The target was a membrane lipoprotein from an unclassified Caudoviricetes virus.

Target sequence: MKTKLLLIAALLSSPTVQADKFTLDSEVCEYYGTLTLLTLEYKKRGLPFDGLMKYMTADNVNVAGYEIYVVAASAYNTNSVYLNGVEIAIDEDVERNVVNHCMIGRTAE

Starting nanobody, numbered sequentially along the chain: QVQLAESGGGLVQPGGSLRLSCSASGGVLRLFNMGWYRQAPGKQRELVASISGGSSNDTNYADSVKGRFTISRDNVEKRVYLEMNNLKPEDTAVYYCNAELFGLEYWGQGTQVTVSS

Predicted complex (target, then binder):
């Protein structure tokens, strides 16, 4: 009983730092997944890459501009997404795979 | 690929209510600017309601629907809703769901709403 009560209290009072990091990581990783999908749509429609980059500002998300560029440029110009040095093949599940690989890498930090 | 599908249209009497639903697949709905547009016969498509993407979730409404219509989103279920109350004959139109992000726009097929006695 005391162990369960102490565990419950710990969960309810989880540090704000943990919640902030998990939320930020989720937002970053979801951004990369969506960026990948829409970059592939640009490629499919023959829209110029520079047009996409006009929407890519660090102020809109908590991601580095370099990482944004690498993800988008790799998706646009090759058959793989490169995210933090990891090659992710472009297939029908690429959006989900990008998010999952991103979260795995950021959780291990 | 982002795809949108509307549902919930139909025939309703003046003063009645309907809830339109738009399901989305592909991308993270949270990031998209979402909107409902409508087009009545012989008229241009017009914005009815919008909800911004990201953390702001700012809403905007056409003057003709303020206080009667409410846009909302469920990012977990990837749905956007339009709650329509106190419907009037002039609300009769095809209603379209719209998603926009990074200069790309996506449209659903539309759902008919008819307000008639």
């Amino acid at each position: 009983m005391k162990t369960k009560l102490l565990l419950i209290a710990a969960l309810l009072s989880s540090p704000t730092v943990q919640a902030d990091k998990f939320t930020l990581d989720s937002e970053v990783c979801e951004y990369y997944g969506t960026l990948t999908l829409l970059t592939l749509e640009y490629k499919k429609r023959g829209l110029p890459f520079d047009g996409l980059m006009k929407y890519m500002t660090a102020d809109n998300v908590n991601v580095a501009g370099y990482e944004i560029y690498v993800v988008a440029a790799s998706a646009y110009n090759t058959n793989s997404v490169y995210l933090n040095g990891v090659e992710i093949a472009i297939d029908e599940d690429v959006e989900r795979n990008v998010v999952n690989h991103c979260m795995i890498g950021r959780t291990a930090e | 690929q982002v795809q949108l599908a509307e549902s919930g249209g139909g025939l309703v009497q003046p003063g009645g209510s309907l809830r339109l639903s738009c399901s989305a697949s592909g991308g993270v709905l949270r990031l998209f600017n979402m909107g409902w547009y409508r087009q009545a016969p012989g008229k241009q498509r017009e914005l009815v309601a919008s909800i911004s993407g990201g953390s702001s979730n700012d809403t905007n409404y056409a003057d003709s629907v303020k206080g009667r219509f409410t846009i909302s989103r469920d990012n977990v279920e990837k749905r956007v809703y339009l709650e329509m109350n106190n419907l009037k004959p002039e609300d009769t139109a095809v209603y379209y769901c719209n998603a926009e992000l990074f200069g790309l726009e996506y449209w659903g097929q539309g759902t008919q709403v008819t307000v008639s006695s």

All structures and binding effects described here were computed, and only experiments could confirm them.

The first mutant combined G26F and F32L in CDR1 with E105G in CDR3. Binder F32 had packed against target T34 and L38, whereas G26 only grazed target L37 and E95, and E105 grazed target R45. Computed binding went down sharply, and the starting design remained the baseline. No reliable bound structure emerged, and the loss could not be assigned to one mutation.

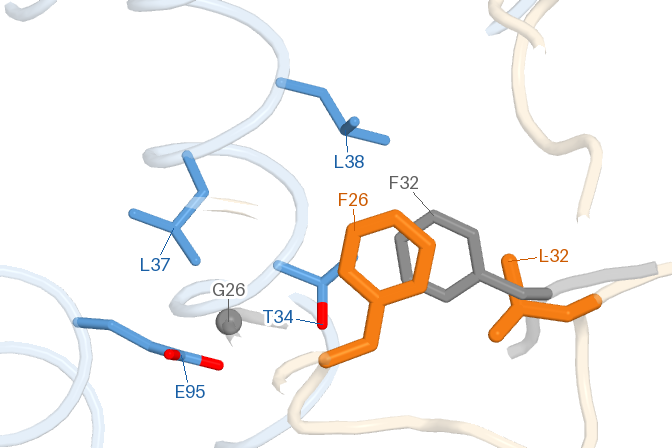
G26F and F32L near target T34, L37, L38 and E95, with old side chains in gray, new ones in orange and target residues in blue. Here and below, any dashes link polar atoms that lie close in one sampled model; a bond that most other predictions lack is treated as absent in the text.

The next mutant carried L31I, F32M and G103L. In CDR1, L31 had rested on target T34 and F32 on T34 and L38, while G103 in CDR3 had brushed target Y42 and Y55. Predicted affinity decreased greatly, and the baseline was kept. The binder could not be placed with confidence, leaving the three contributions unresolved.

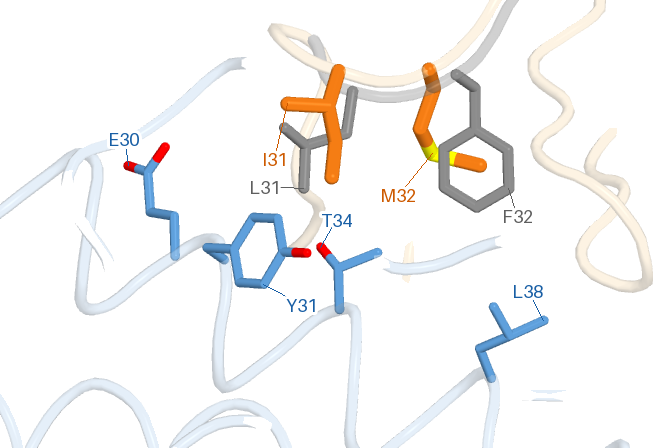
L31I and F32M beside target E30, Y31, T34 and L38.

G103L was then tested alone, at the glycine lying near target Y42 and Y55. The modelled interaction became much weaker, again without a dependable binding mode. This mutation was therefore sufficient for a loss like that of the preceding mutant. Glycine may provide a backbone shape or a close approach that leucine cannot.

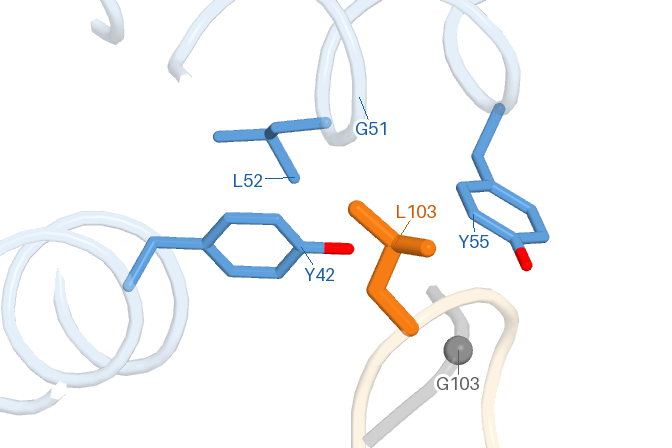
G103L laid onto the earlier design's pose, with target Y42, G51, L52 and Y55.

L101K replaced a CDR3 leucine that packed against target L38. Computed binding went up, and this mutant became the baseline. K101 preserved the L38 contact and added a salt bridge to target D59. Lysine probably suited the site because its hydrocarbon stem could lie against the leucine while its charged tip reached the aspartate.

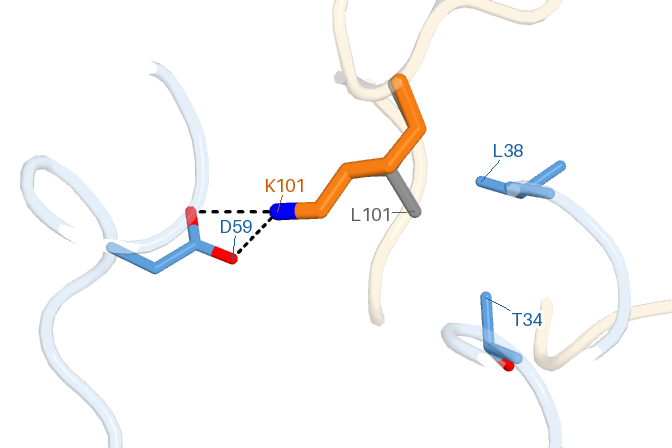
L101K with target T34, L38 and D59.

Y106G removed a CDR3 aromatic ring that also lay against target L38. Predicted affinity decreased markedly, so Y106 was retained. The glycine made no stable contact with the target. Uncovering part of L38 was a likely cost, and the added flexibility may also have loosened the loop.

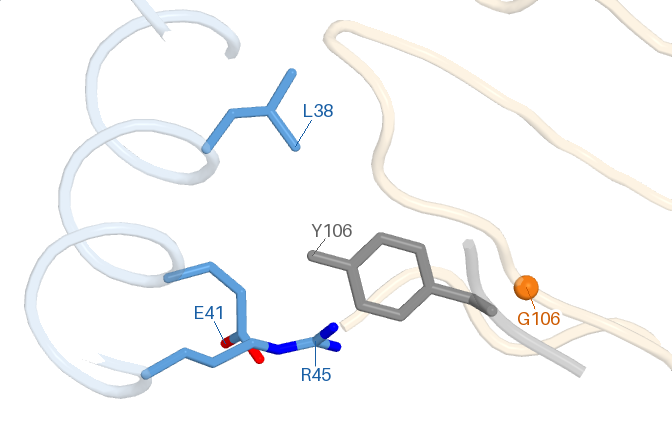
Y106G alongside target L38, E41 and R45.

L31Y, K101H and F102L were introduced together. In the baseline, binder L31 touched target Y31 and T34, and K101 engaged target L38 and D59. F102 sat among target Y31, L35, L38, L52, Y55 and M56, with a backbone hydrogen bond to Y42. The modelled interaction was far weaker, and none of the mutations was kept.

H101 retained L38 and both packed and hydrogen-bonded with target Y31, but the D59 salt bridge was gone. L102 no longer reached target Y31, L35 or M56, and the new tyrosine at position 31 lost target T34. Binder R30 gained a salt bridge to target E27, while G27 lost its hydrogen bond to target E95. A less well filled hydrophobic patch and the missing D59 pairing were plausible causes, although neither was isolated.

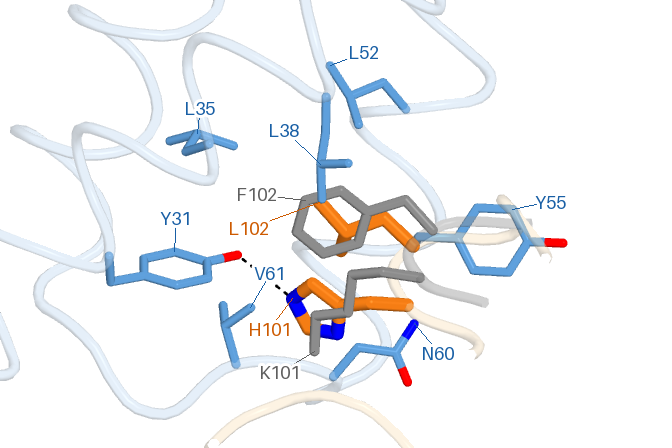
F102L and K101H among target Y31, L35, L38, L52, Y55, N60 and V61.

G27A added a methyl group to the CDR1 residue whose backbone hydrogen-bonded to target E95. Computed binding was essentially unchanged, and the baseline stood. A27 only skimmed target L37 and E95, but binder V28 took over the backbone bond to E95 and packed against it, giving up its own bond to target T34. The loop appeared able to trade these contacts at little cost.

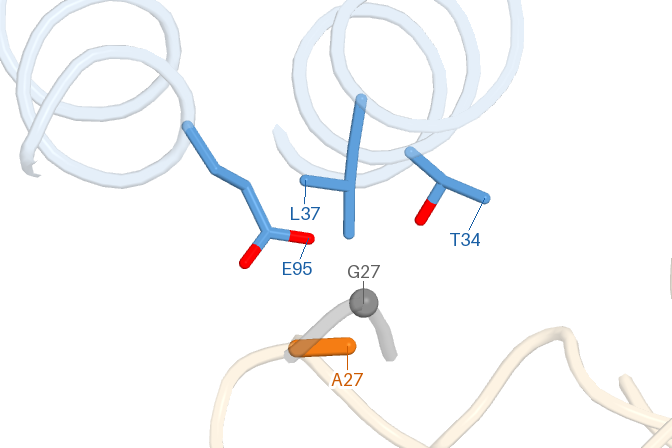
G27A near target T34, L37 and E95.

G26T altered the neighbouring glycine, which had only marginal contact with target L37 and E95. Predicted affinity stayed about level, and the mutation was not adopted. T26 formed no lasting target contact, and binder V28 again lost its bond to target T34, suggesting that this bond was dispensable.

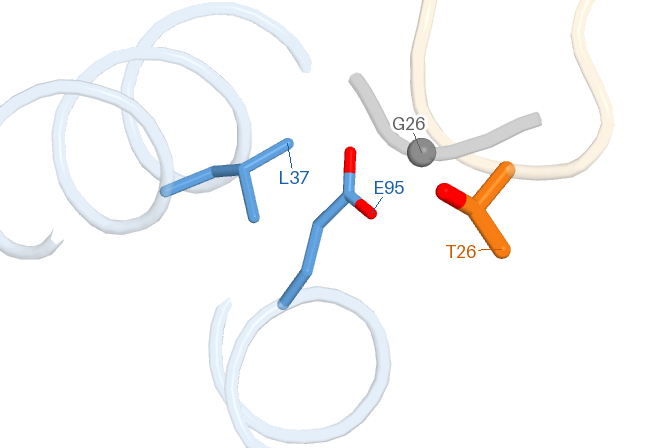
G26T near target L37 and E95.

F32L, previously part of a combination, was examined alone at the CDR1 position covering target T34 and L38. The modelled interaction got weaker, and F32 stayed. L32 lost L38 and scarcely reached T34. The smaller side chain apparently could not span this helical surface as the ring did, which may have contributed to the first mutant's loss.

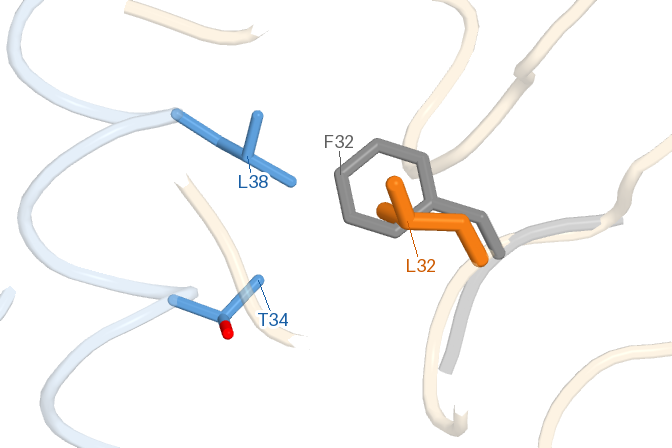
F32L facing target T34 and L38.

G103P placed a rigid residue at the CDR3 glycine, which in this baseline lightly touched target Y55. Computed binding went down, leaving the baseline in place. The binder shifted, and P103 packed against target E41, Y42 and R45. Binder Q1, V28 and L31 found new contacts with target E95, Y31 and D59, respectively. However, the CDR1 backbone bonds to target E95 and T34 were lost, as was the salt bridge from binder R30 to target E30. Together with G103L, this suggested that the original fit depended on a small, flexible residue here.

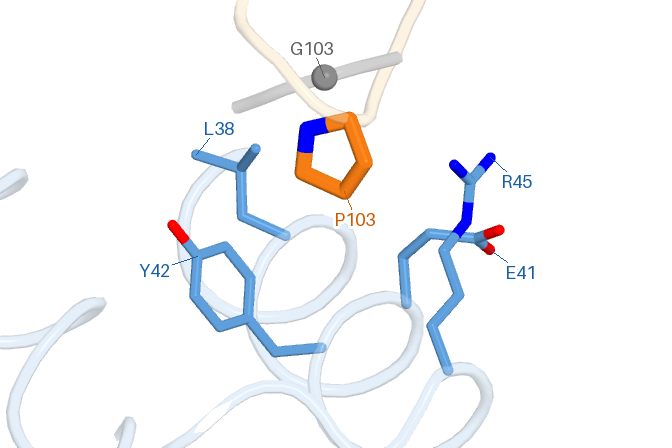
G103P with target L38, E41, Y42 and R45, the old binder laid onto the new pose.

Another mutant combined V28S in CDR1 with G54S and N57G in CDR2. V28 had packed against target E30 and bonded through its backbone to T34, whereas neither CDR2 residue had a stable target contact. Predicted affinity decreased, and the set was discarded. S28 merely brushed target E30 and E95, and the CDR2 positions stayed unengaged. Binder G27, L31 and Y106 also lost their contacts with target E95, T34 and L38, respectively. A polar serine may have seated CDR1 less well, though indirect effects from CDR2 could not be excluded.

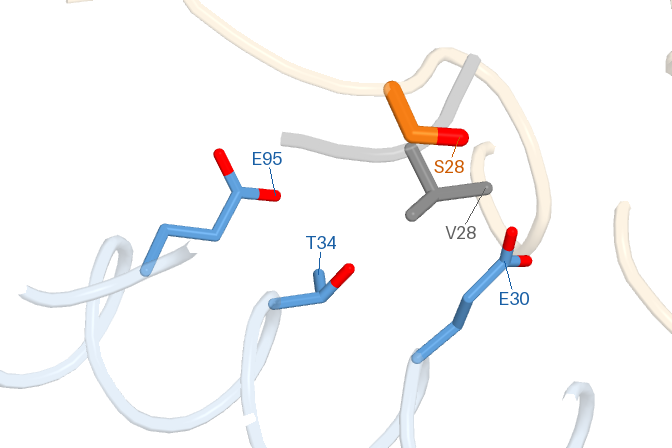
V28S with target E30, T34 and E95.

G26Y, V28L and F102P changed the peripheral CDR1 glycine, the valine contacting target E30 and T34, and the phenylalanine on the target's hydrophobic patch. The modelled interaction weakened drastically, with no credible bound structure, and the baseline was unchanged. F102P was a likely contributor, since proline removes the aromatic ring and restricts a backbone that had bonded to target Y42. The larger CDR1 residues could also have played a part.

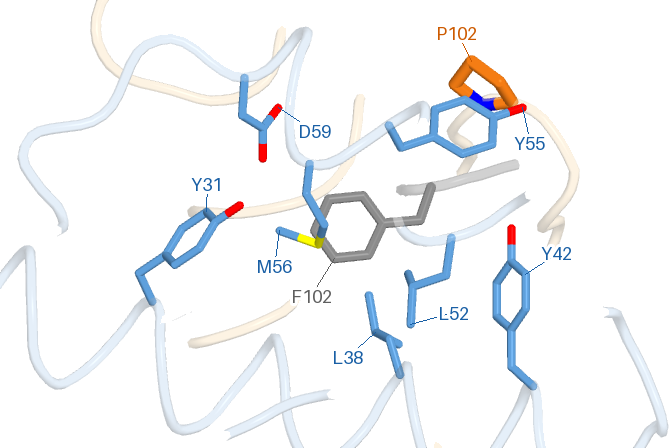
F102P laid onto the earlier design's pose, with target Y31, L38, Y42, L52, Y55, M56 and D59.

L104D put a negative charge in place of a CDR3 leucine that packed against target L38, E41, Y42 and R45. Computed binding went down steeply, and L104 was retained. No well-defined complex was obtained. Despite the nearby R45, aspartate probably fitted poorly because it removed nonpolar surface and brought a like charge close to E41.

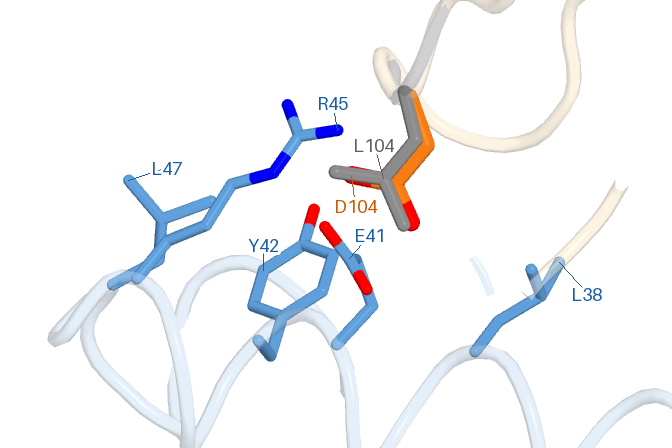
L104D laid onto the earlier design's pose, with target L38, E41, Y42, R45 and L47.

K101Y exchanged the lysine contacting target L38 and D59 for an aromatic residue. There was a large decrease in predicted affinity, and K101 remained. The binder's placement became uncertain. Tyrosine cannot form the salt bridge, but the original leucine had been accommodated without one, so the bulk or rigidity of the ring was probably also unfavorable.

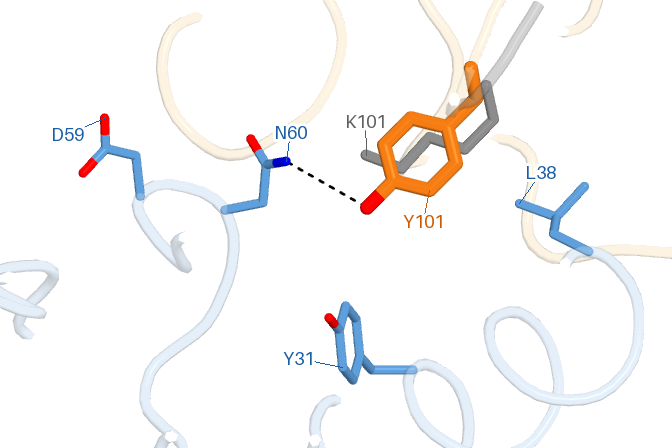
K101Y with target Y31, L38, D59 and N60.

V28A was combined with the CDR2 mutations S55R and N57G. V28 had contacted target E30 and T34, while S55 and N57 had no persistent partners on the target. The modelled interaction got stronger, and all three mutations entered the baseline. A28 kept both of the valine's contacts, and G57 remained unengaged. R55 formed a salt bridge with target E27, and binder R30 gained a hydrogen bond to that residue's backbone. Better pairing with this acidic part of the helix could explain the gain, but none of the mutations was tested alone.

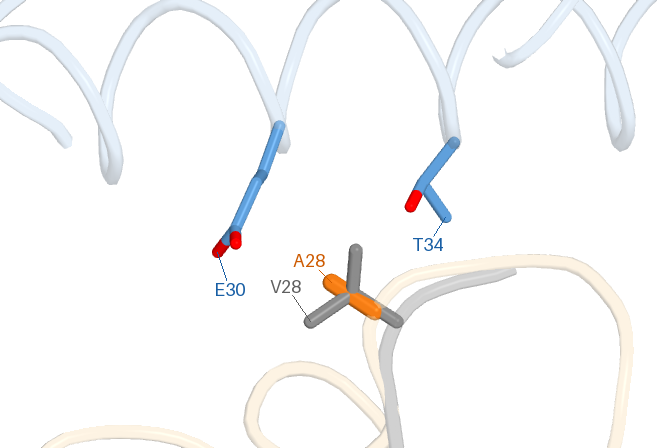
V28A against target E30 and T34.

L31V shortened the CDR1 side chain lying on target Y31 and T34. Computed binding held roughly steady, so the baseline kept its leucine. V31 maintained both contacts, suggesting that a smaller aliphatic residue was sufficient at this spot.

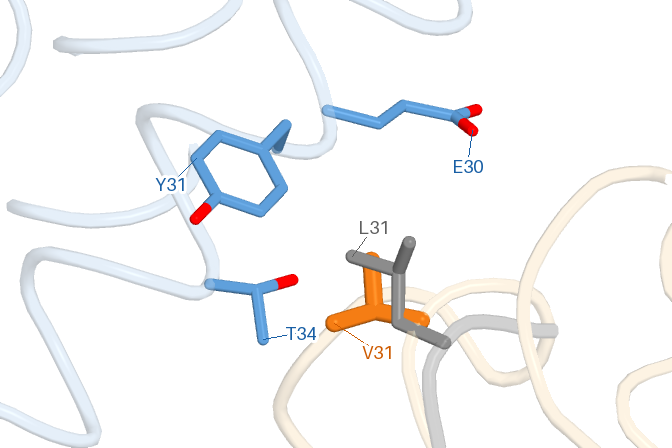
L31V beside target E30, Y31 and T34.

M34V changed a CDR1 residue that had no stable contact with the target. Predicted affinity increased, and the mutant became the baseline. V34 did not engage the target either. Elsewhere, framework K78 formed a salt bridge with target E30, and F102 gained packing against target D59 while losing target Y31. The salt bridge from binder R55 to target E27 disappeared. Valine may have adjusted the packing beneath the loops, but the contacts did not clearly explain the gain.

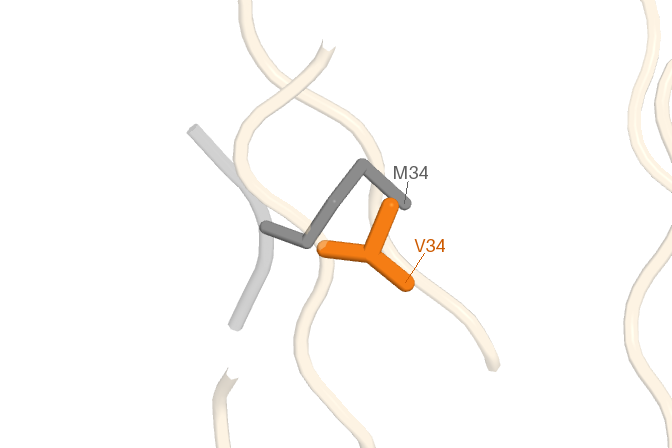
M34V, with no target residue close enough to be drawn.

The best design overall carried V28A, M34V, S55R, N57G and L101K. Its computed binding was far stronger than that of the starting nanobody, and its interface was predicted with confidence.

Final sequence: QVQLAESGGGLVQPGGSLRLSCSASGGALRLFNVGWYRQAPGKQRELVASISGGRSGDTNYADSVKGRFTISRDNVEKRVYLEMNNLKPEDTAVYYCNAEKFGLEYWGQGTQVTVSS

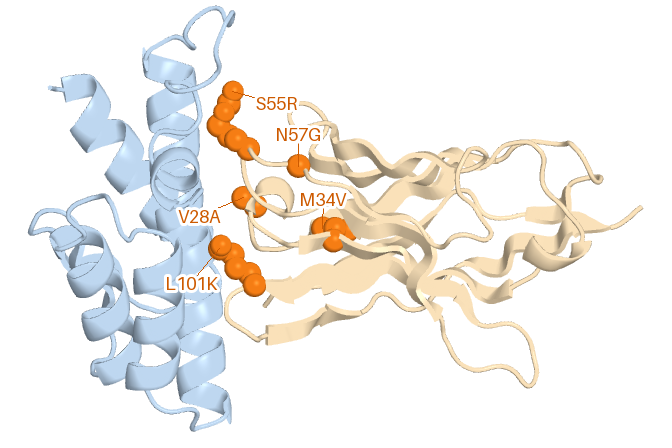
The final complex, with the target in pale blue, the binder in pale orange and side chains that differ from the start as orange spheres.

Overall, the predictions favored nonpolar coverage of the target's helical surface around L38, flanked by positive charges facing its acidic residues. In CDR3, this meant phenylalanine at 102 against target L35, L38, L52, Y55 and M56, a hydrophobic residue at 104 beside target E41 and Y42, and tyrosine at 106 on L38. Glycine was preferred at 103, and lysine at 101 both covered L38 and paired with target D59. In CDR1, phenylalanine at 32 spanned target T34 and L38, leucine or valine served at 31, and a small nonpolar residue was compatible with 28. Binder R30 and K78 paired with target E30, and valine was favored over methionine at binder position 34, away from the interface.

The predictions argued against leucine or proline at 103, aspartate at 104, tyrosine at 101, and shrinking the aromatic residues at 32 or 106. Replacements of F102 and aromatic residues at 26 also accompanied large predicted losses, though only in combination with other mutations. Small substitutions at 26 and 27 were tolerated but brought no computed gain.